User: An arginine juts from a loop of this target, a thioredoxin family protein from Betaproteobacteria. How does the minibinder meet it?

The target sequence: MNHAPQGDLAPVTVVCLCAEWCGVCRDYVQAFRQVQERIPHARMIWIDVEDEADLLHPLEVENFPTVLIAVDGRPRFFGPLRPQLETLERLIRAQMTAADPSPLSDRSVSELADRILAAKART

The starting binder: QTGLEKVFEQYGIEYDPNPKYYVEDAWYDEDDDIVEVILRKKGYNTYYFELTPEQYEEFMAELEELNQ

Co-folded model of the target and the binder:
């Protein structure tokens, strides 16, 4: 019920889709954790695509890392990135400066974002 | 086909003279000799891509023309 006047920052969720069998992913997890420290209000979620296959179905991730960024519950970015800390940090911050962002037009990405946010928000 | 048109085609960006596009961020990675670019369609999504420095220079010149 509380309608706190806390409109300074829209909720930001950052999801990395990766696989433990991928060496790039094993190296990247530390960069991902460091970005969390640099942007503490972002919710950073790491998903192993083998462990969470049911959640991701029918999405097939072919390139790692693949990142989804949602702002205020709406996806703003989905795609592969260079596995670099600076790339991710700058991309996240770019999403937070949008004054009037529109969601991605891809329905499958929006449905994926909804499933992930619902599944991870309760845990 | 201009450098900007090649990027738009490669990344599935539909040309639309309104709203305008602008570079939200761009930075040079010395190790791989690339410029990483975050492009924003004003009021819409962002796109991420990588260009050589030469491609980036062409892209920026063409983007300036597009936005006029």
């Amino acid at each position: 019920m509380n309608h706190a006047p806390q409109g300074d920052l829209a909720p930001v969720t950052v999801v990395c889709l990766c696989a433990e069998w991928c060496g790039v992913c094993r190296d990247y997890v530390q960069a991902f954790r460091q970005v969390q420290e640099r942007i503490p209000h972002a919710r950073m979620i790491w998903i192993d695509v083998e462990d969470e296959a049911d959640l991701l179905h029918p999405l097939e991730v072919e390139n790692f890392p693949t990142v989804l960024i949602a702002v205020d519950g709406r996806p703003r970015f989905f795609g592969p990135l260079r596995p670099q800390l600076e790339t991710l940090e700058r991309l996240i911050r770019a999403q937070m400066t949008a004054a009037d962002p529109s969601p991605l037009s891809d329905r499958s990405v929006s449905e994926l974002a909804d499933r992930i946010l619902a599944a991870k928000a309760r845990t | 086909q201009t450098g900007l048109e090649k990027v738009f085609e490669q990344y599935g960006i539909e040309y639309d003279p309104n709203p305008k596009y602008y570079v939200e961020d761009a930075w040079y990675d010395e190790d791989d000799d690339i410029v990483e670019v975050i492009l924003r369609k004003k009021g819409y999504n962002t796109y991420y891509f990588e260009l050589t420095p030469e491609q980036y220079e062409e892209f920026m010149a063409e983007l300036e023309e597009l936005n006029q």

Reply: That is target R82, which forms salt bridges with binder D29, D32 and E36. The binder's three strands also cover a target helix bearing T87, R90, L91, A94 and Q95, and reach F77 and L81 beside it. Every structure and outcome here is a computed prediction, with no experiment behind it.

User: What does W27F + R40E do?

Reply: It is predicted to impair binding. On the binder's first strand, W27 rests against target T87 and R90, while the smaller phenylalanine reaches only R90. On the second strand, position 40 trades a hydrogen bond to target A94's backbone for a salt bridge with target R76. Binder E36 and Y44 gain contacts too, yet the starting sequence remains the working design.

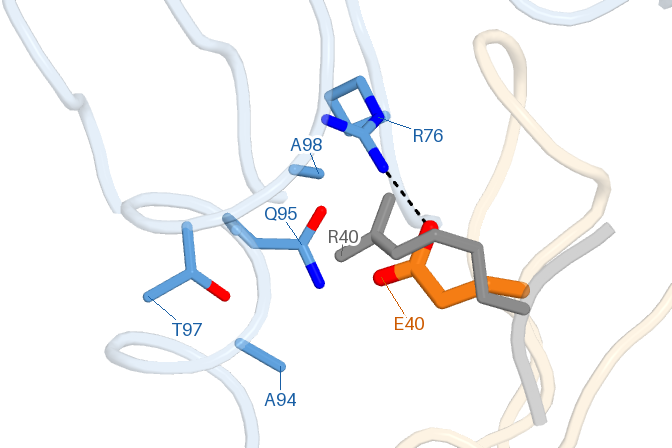
R40E near target R76, A94 and Q95, with the old side chain gray, the new one orange and target residues blue. The close-ups each come from a single predicted structure, whose polar contacts are dashed; the text goes by what most predictions agree on, which may be fewer bonds.

User: And W27H + G43R?

Reply: This mutant is computed to be strongly unfavorable, with no reliable placement on the target. Histidine offers less surface than tryptophan, and arginine may strain the binder loop where G43's backbone hydrogen-bonds to target S102. Either could be responsible.

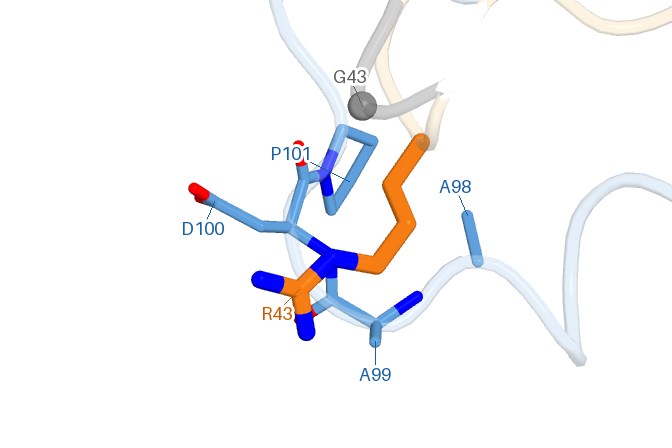
G43R overlaid on the earlier pose, near target A99, D100 and P101.

User: How about D29Q + N45Y?

Reply: The pair is predicted to be very damaging, and its docking is uncertain. Glutamine removes the charge that pairs with target R82. On the third strand, N45 only grazes target R76 and P103 through S105, where a bulky ring may not fit.

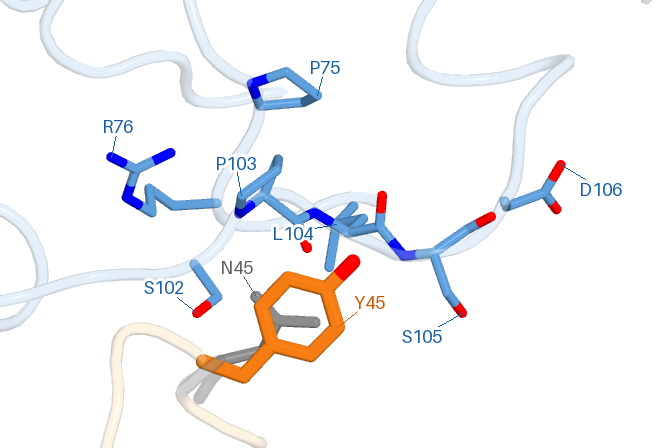
N45Y overlaid on the earlier pose, near target R76, P103 and L104.

User: What happens with D25E + Y48I?

Reply: It is expected to reduce affinity. Binder E25 keeps the first strand's salt bridge with target R90. Y48, on the third strand, spans target F77, L81 and T87, but isoleucine misses T87. Binder E24, W27 and I38 also lose contacts, suggesting a looser fit along the helix.

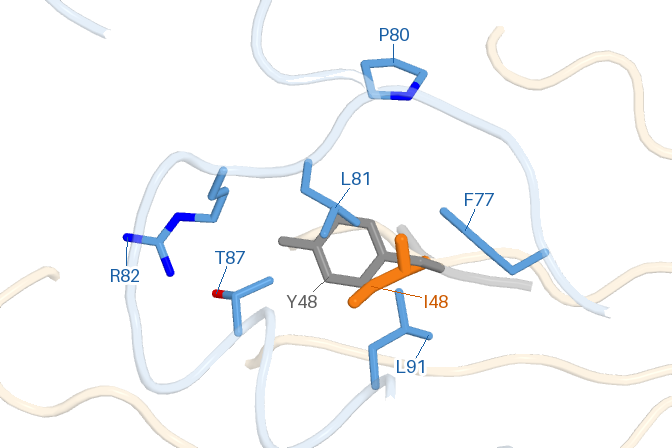
Y48I among target F77, L81 and T87.

User: What about Y48W + E50N?

Reply: That is computed to be unfavorable. Tryptophan keeps the tyrosine's partners and adds target R82, which neighboring position 50 lets go. Binder I38 slips off target R90 and A94, so local gains may come at the helix's expense.

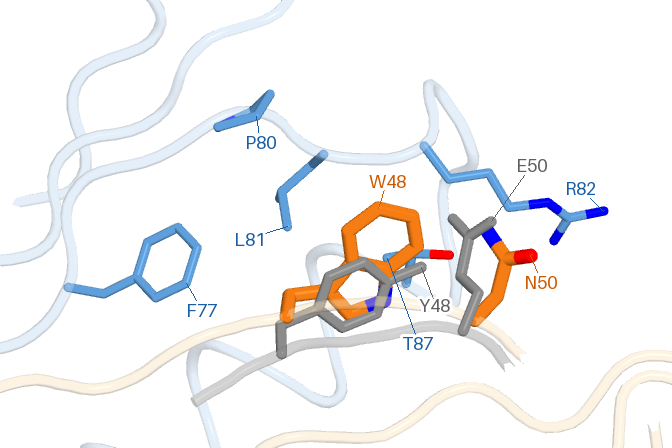
Y48W + E50N near target F77, L81 and R82.

User: How does E24K + W27M fare?

Reply: It is predicted to impair binding severely, and no dependable complex emerges. On the first strand, E24 touches target A94 and hydrogen-bonds to target T97. Lysine brings positive charge toward an arginine-bearing helix, while methionine removes the broad ring at 27; both are plausible costs.

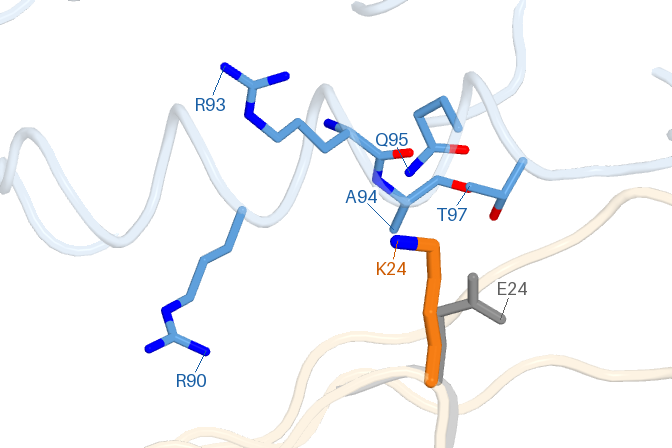
E24K overlaid on the earlier pose, near target R93, A94 and T97.

User: And D25G + E36R?

Reply: The mutant is predicted to be damaging, and it docks differently. Glycine gives up the salt bridge with target R90. E36, on the second strand, pairs with target R82 and hydrogen-bonds to target T87, whereas arginine ends up against R90, like charge beside like. Removing acids that face arginines probably contributes.

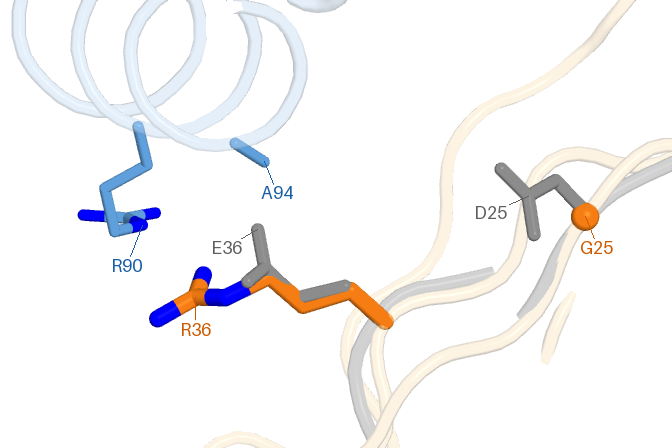
D25G + E36R near target R90 and A94, with the old binder overlaid on the new pose.

User: What comes of E36Y + I38L?

Reply: It is expected to reduce affinity sharply. Tyrosine still leans on target R82 and finds a hydrogen bond to target Q84, but cannot form the salt bridge. On the same strand, I38 nestles against target R90, L91 and A94; leucine keeps only L91. The binder shifts, and its D29 and I34 lose their hold on R82.

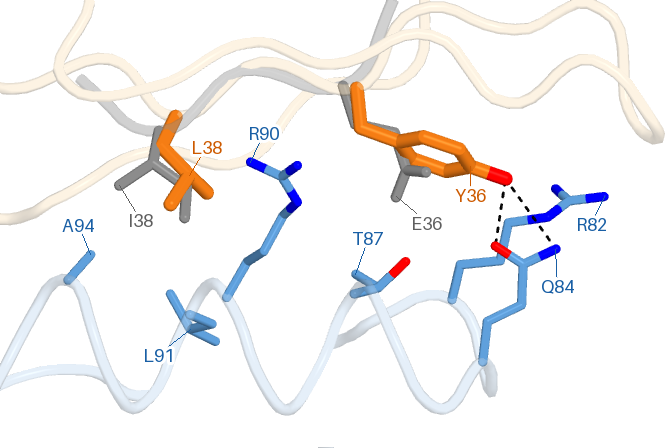
E36Y + I38L near target R82, Q84 and L91.

User: What about I38W + T46Y?

Reply: This is computed to be highly unfavorable, with no trustworthy binding mode. I38 sits against the target helix, and T46, on the third strand, hydrogen-bonds to target Q95. Large rings at both positions may hold the sheet away from the helix.

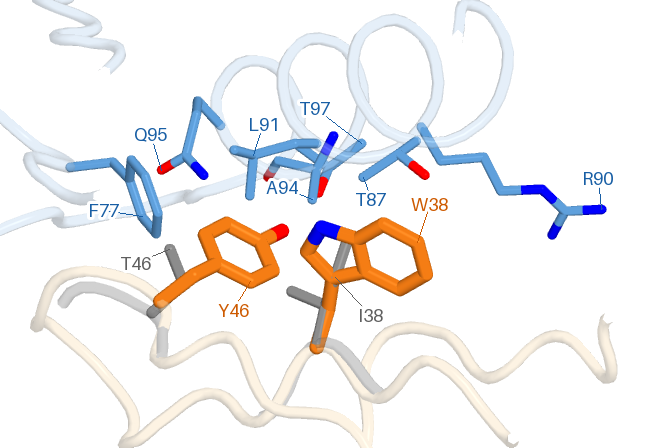
I38W + T46Y overlaid on the earlier pose, near target L91, A94 and Q95.

User: And Y48M + E50R?

Reply: Those mutations are predicted to be severely damaging, leaving the binder's position unresolved. Methionine replaces the ring over target F77 and L81 with a flexible chain, and arginine may be repelled by target R82, which E50 touches.

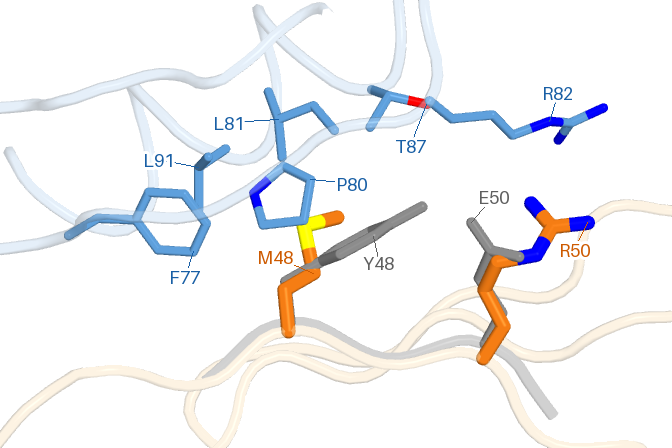
Y48M + E50R near target F77, L81 and R82.

User: What does Y44R + N45M do?

Reply: It is predicted to impair binding greatly, and the docking is again unreliable. Binder Y44 lies against target S102 at the start of the third strand. Losing that contact could matter, as could lengthening residue 45 so close to the target's loop.

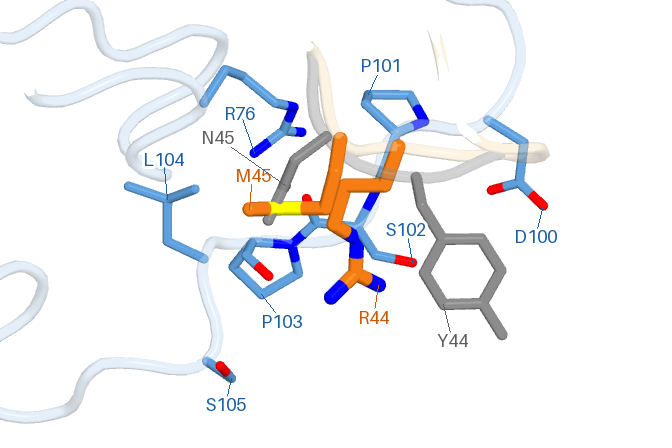
Y44R + N45M overlaid on the earlier pose, near target R76, S102 and L104.

User: How about E36D + I38P?

Reply: A steep reduction in affinity is expected, with no credible arrangement of the chains. Aspartate keeps the charge but may fall short of target R82 and T87. Proline lacks a backbone NH and could distort the strand facing target L91.

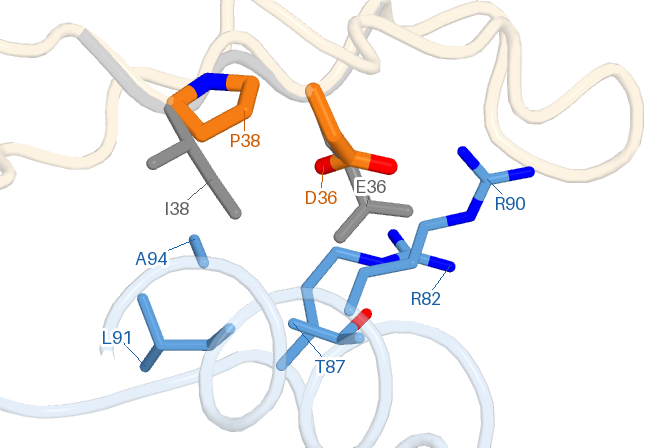
E36D + I38P overlaid on the earlier pose, near target R82, T87 and L91.

User: What happens with E24L + D31E?

Reply: It is predicted to improve binding, and this mutant becomes the working design. Leucine gives up the hydrogen bond to target T97 but stays against target A94, whose methyl group may prefer a nonpolar neighbor. Binder T46 settles against target Q95, while binder R40 loses its bond to A94's backbone. Loop position 31 has no lasting target contact either way, so leucine is the likelier cause, though nothing isolates it.

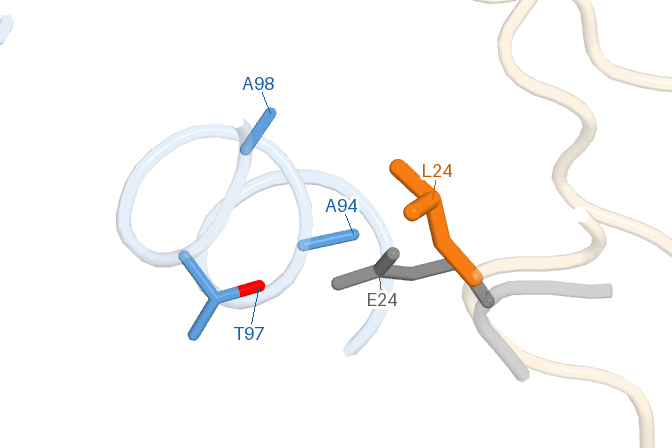
E24L beside target A94, T97 and A98.

User: And P19A + N45G?

Reply: The pair is computed to be favorable, so both mutations are carried into the working design. Position 19 lies in a binder loop with no persistent target contact. Going in, N45 touches target L104 and hydrogen-bonds to its backbone, whereas glycine merely brushes that loop. Binder E36 also loses some packing with target R82. These losses don't explain the gain; perhaps a smaller residue 45 eases the fit.

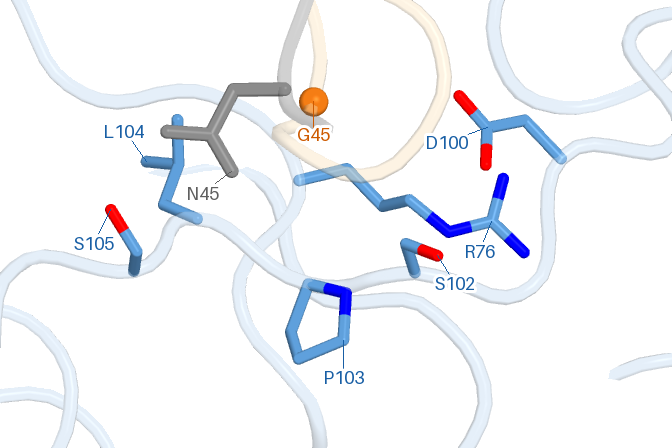
N45G near target R76, P103 and L104.

User: What about Y48Q + E50W?

Reply: It is expected to reduce affinity. Glutamine still reaches target F77, L81 and T87, and tryptophan lies against target R82, which E50 by now only skims. The contacts alone don't account for the outcome, though a polar amide may suit that largely nonpolar patch less well than tyrosine's ring.

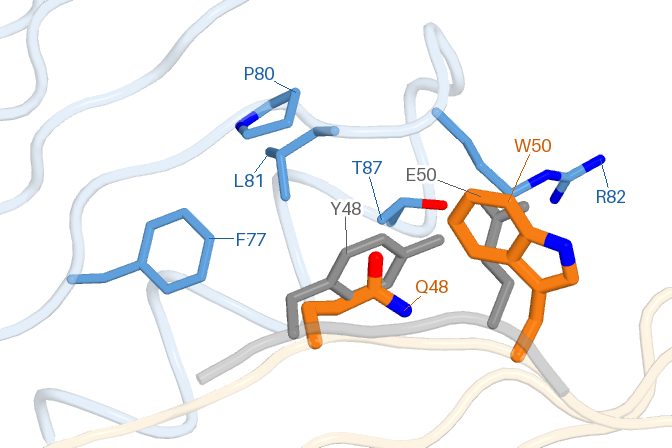
Y48Q + E50W near target F77, L81 and R82.

User: How does R40D + Y44K fare?

Reply: It is predicted to be tolerated, with little change, and the working design stays as it is. Binder R40 now pairs with target D100, and aspartate pairs with target R76 instead, so one salt bridge may stand in for the other. Position 44 only grazes target S102 through S105 with either side chain.

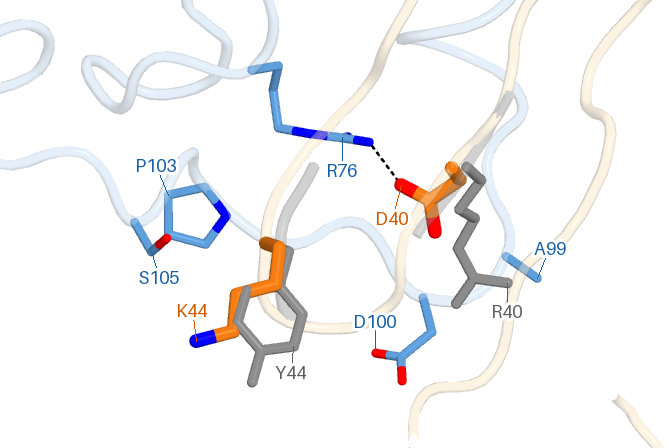
R40D + Y44K near target R76, D100 and P103.

User: And D29A + I38V?

Reply: This mutant is computed to be roughly neutral and is not carried forward. Alanine drops the salt bridge with target R82, and valine keeps target L91 while losing R90 and A94. Possibly binder D32 and E36 suffice for R82, and valine's branched shape preserves the strand.

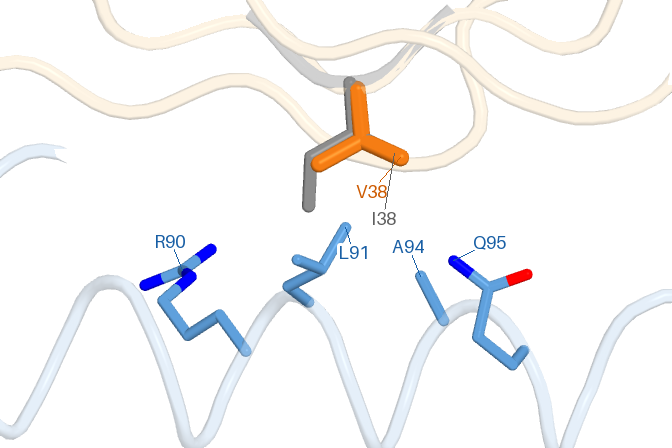
I38V facing target R90, L91 and A94.

User: What does R40L + Y48R do?

Reply: It is predicted to be highly damaging, and the binder adopts another pose. Leucine forfeits the salt bridge with target D100. Arginine keeps target F77 but leaves L81 and T87 for G79 and P80, hydrogen-bonding to P80's backbone. A charge may be ill suited to the patch that tyrosine covers.

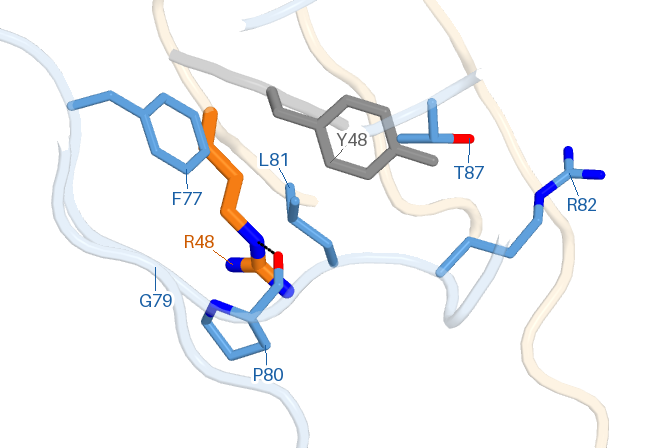
Y48R near target F77, G79 and P80.

User: How about W27E + Y44E?

Reply: It is expected to reduce affinity substantially. Glutamate at 27 touches target R90 but loses target T87, even as binder E36 gains contacts with both. Position 44 remains at the fringe, which points toward the missing tryptophan, although the added negative charge could also matter.

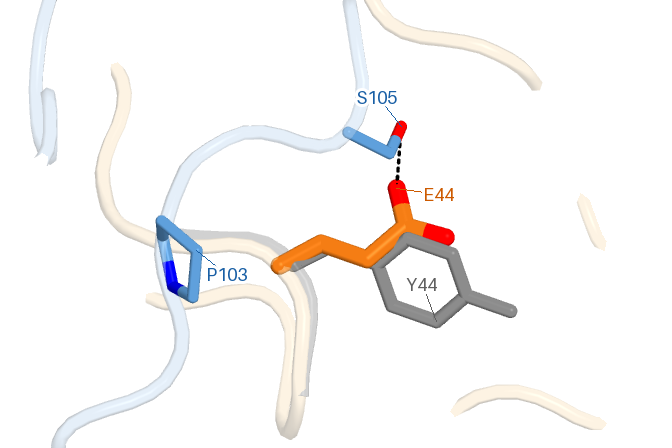
Y44E near target P103 and S105.

User: Which design comes out best overall?

Reply: The one with P19A + E24L + D31E + N45G. It is predicted to bind far better than the start, with a confidently modelled interface.

Its sequence: QTGLEKVFEQYGIEYDPNAKYYVLDAWYDEEDDIVEVILRKKGYGTYYFELTPEQYEEFMAELEELNQ

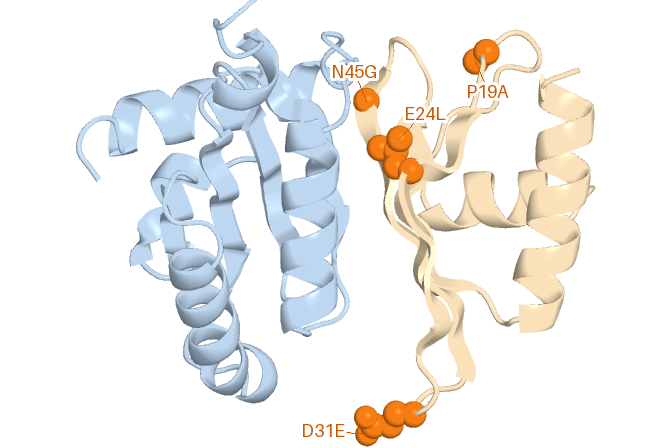
The final complex, with the target pale blue, the binder pale orange and side chains that differ from the start as orange spheres.

User: So what does this target want from a binder?

Reply: The predictions favor a sheet combining acids with nonpolar packing. Binder D25 pairs with target R90, and binder D29, D32 and E36 surround target R82, with I34 resting against it. D29 appears dispensable, whereas every mutant replacing E36 fares worse.

They also favor tryptophan at binder 27 over target T87 and R90, and tyrosine at 48 over target F77, L81 and T87; no mutant replacing either keeps up. Against the target helix, the binder does well with leucine at 24, isoleucine or valine at 38, and threonine at 46 to hydrogen-bond with target Q95. Toward the edge, glycine suits 45, binder Y47 meets target L104, and 40 can apparently take either charge, pairing with target D100 or R76.

The things to avoid are positive charges near target R82 and R90, bulk at binder 38, 45 or 46, and proline within a strand. Because the mutations all come in pairs, each single-position preference remains an inference.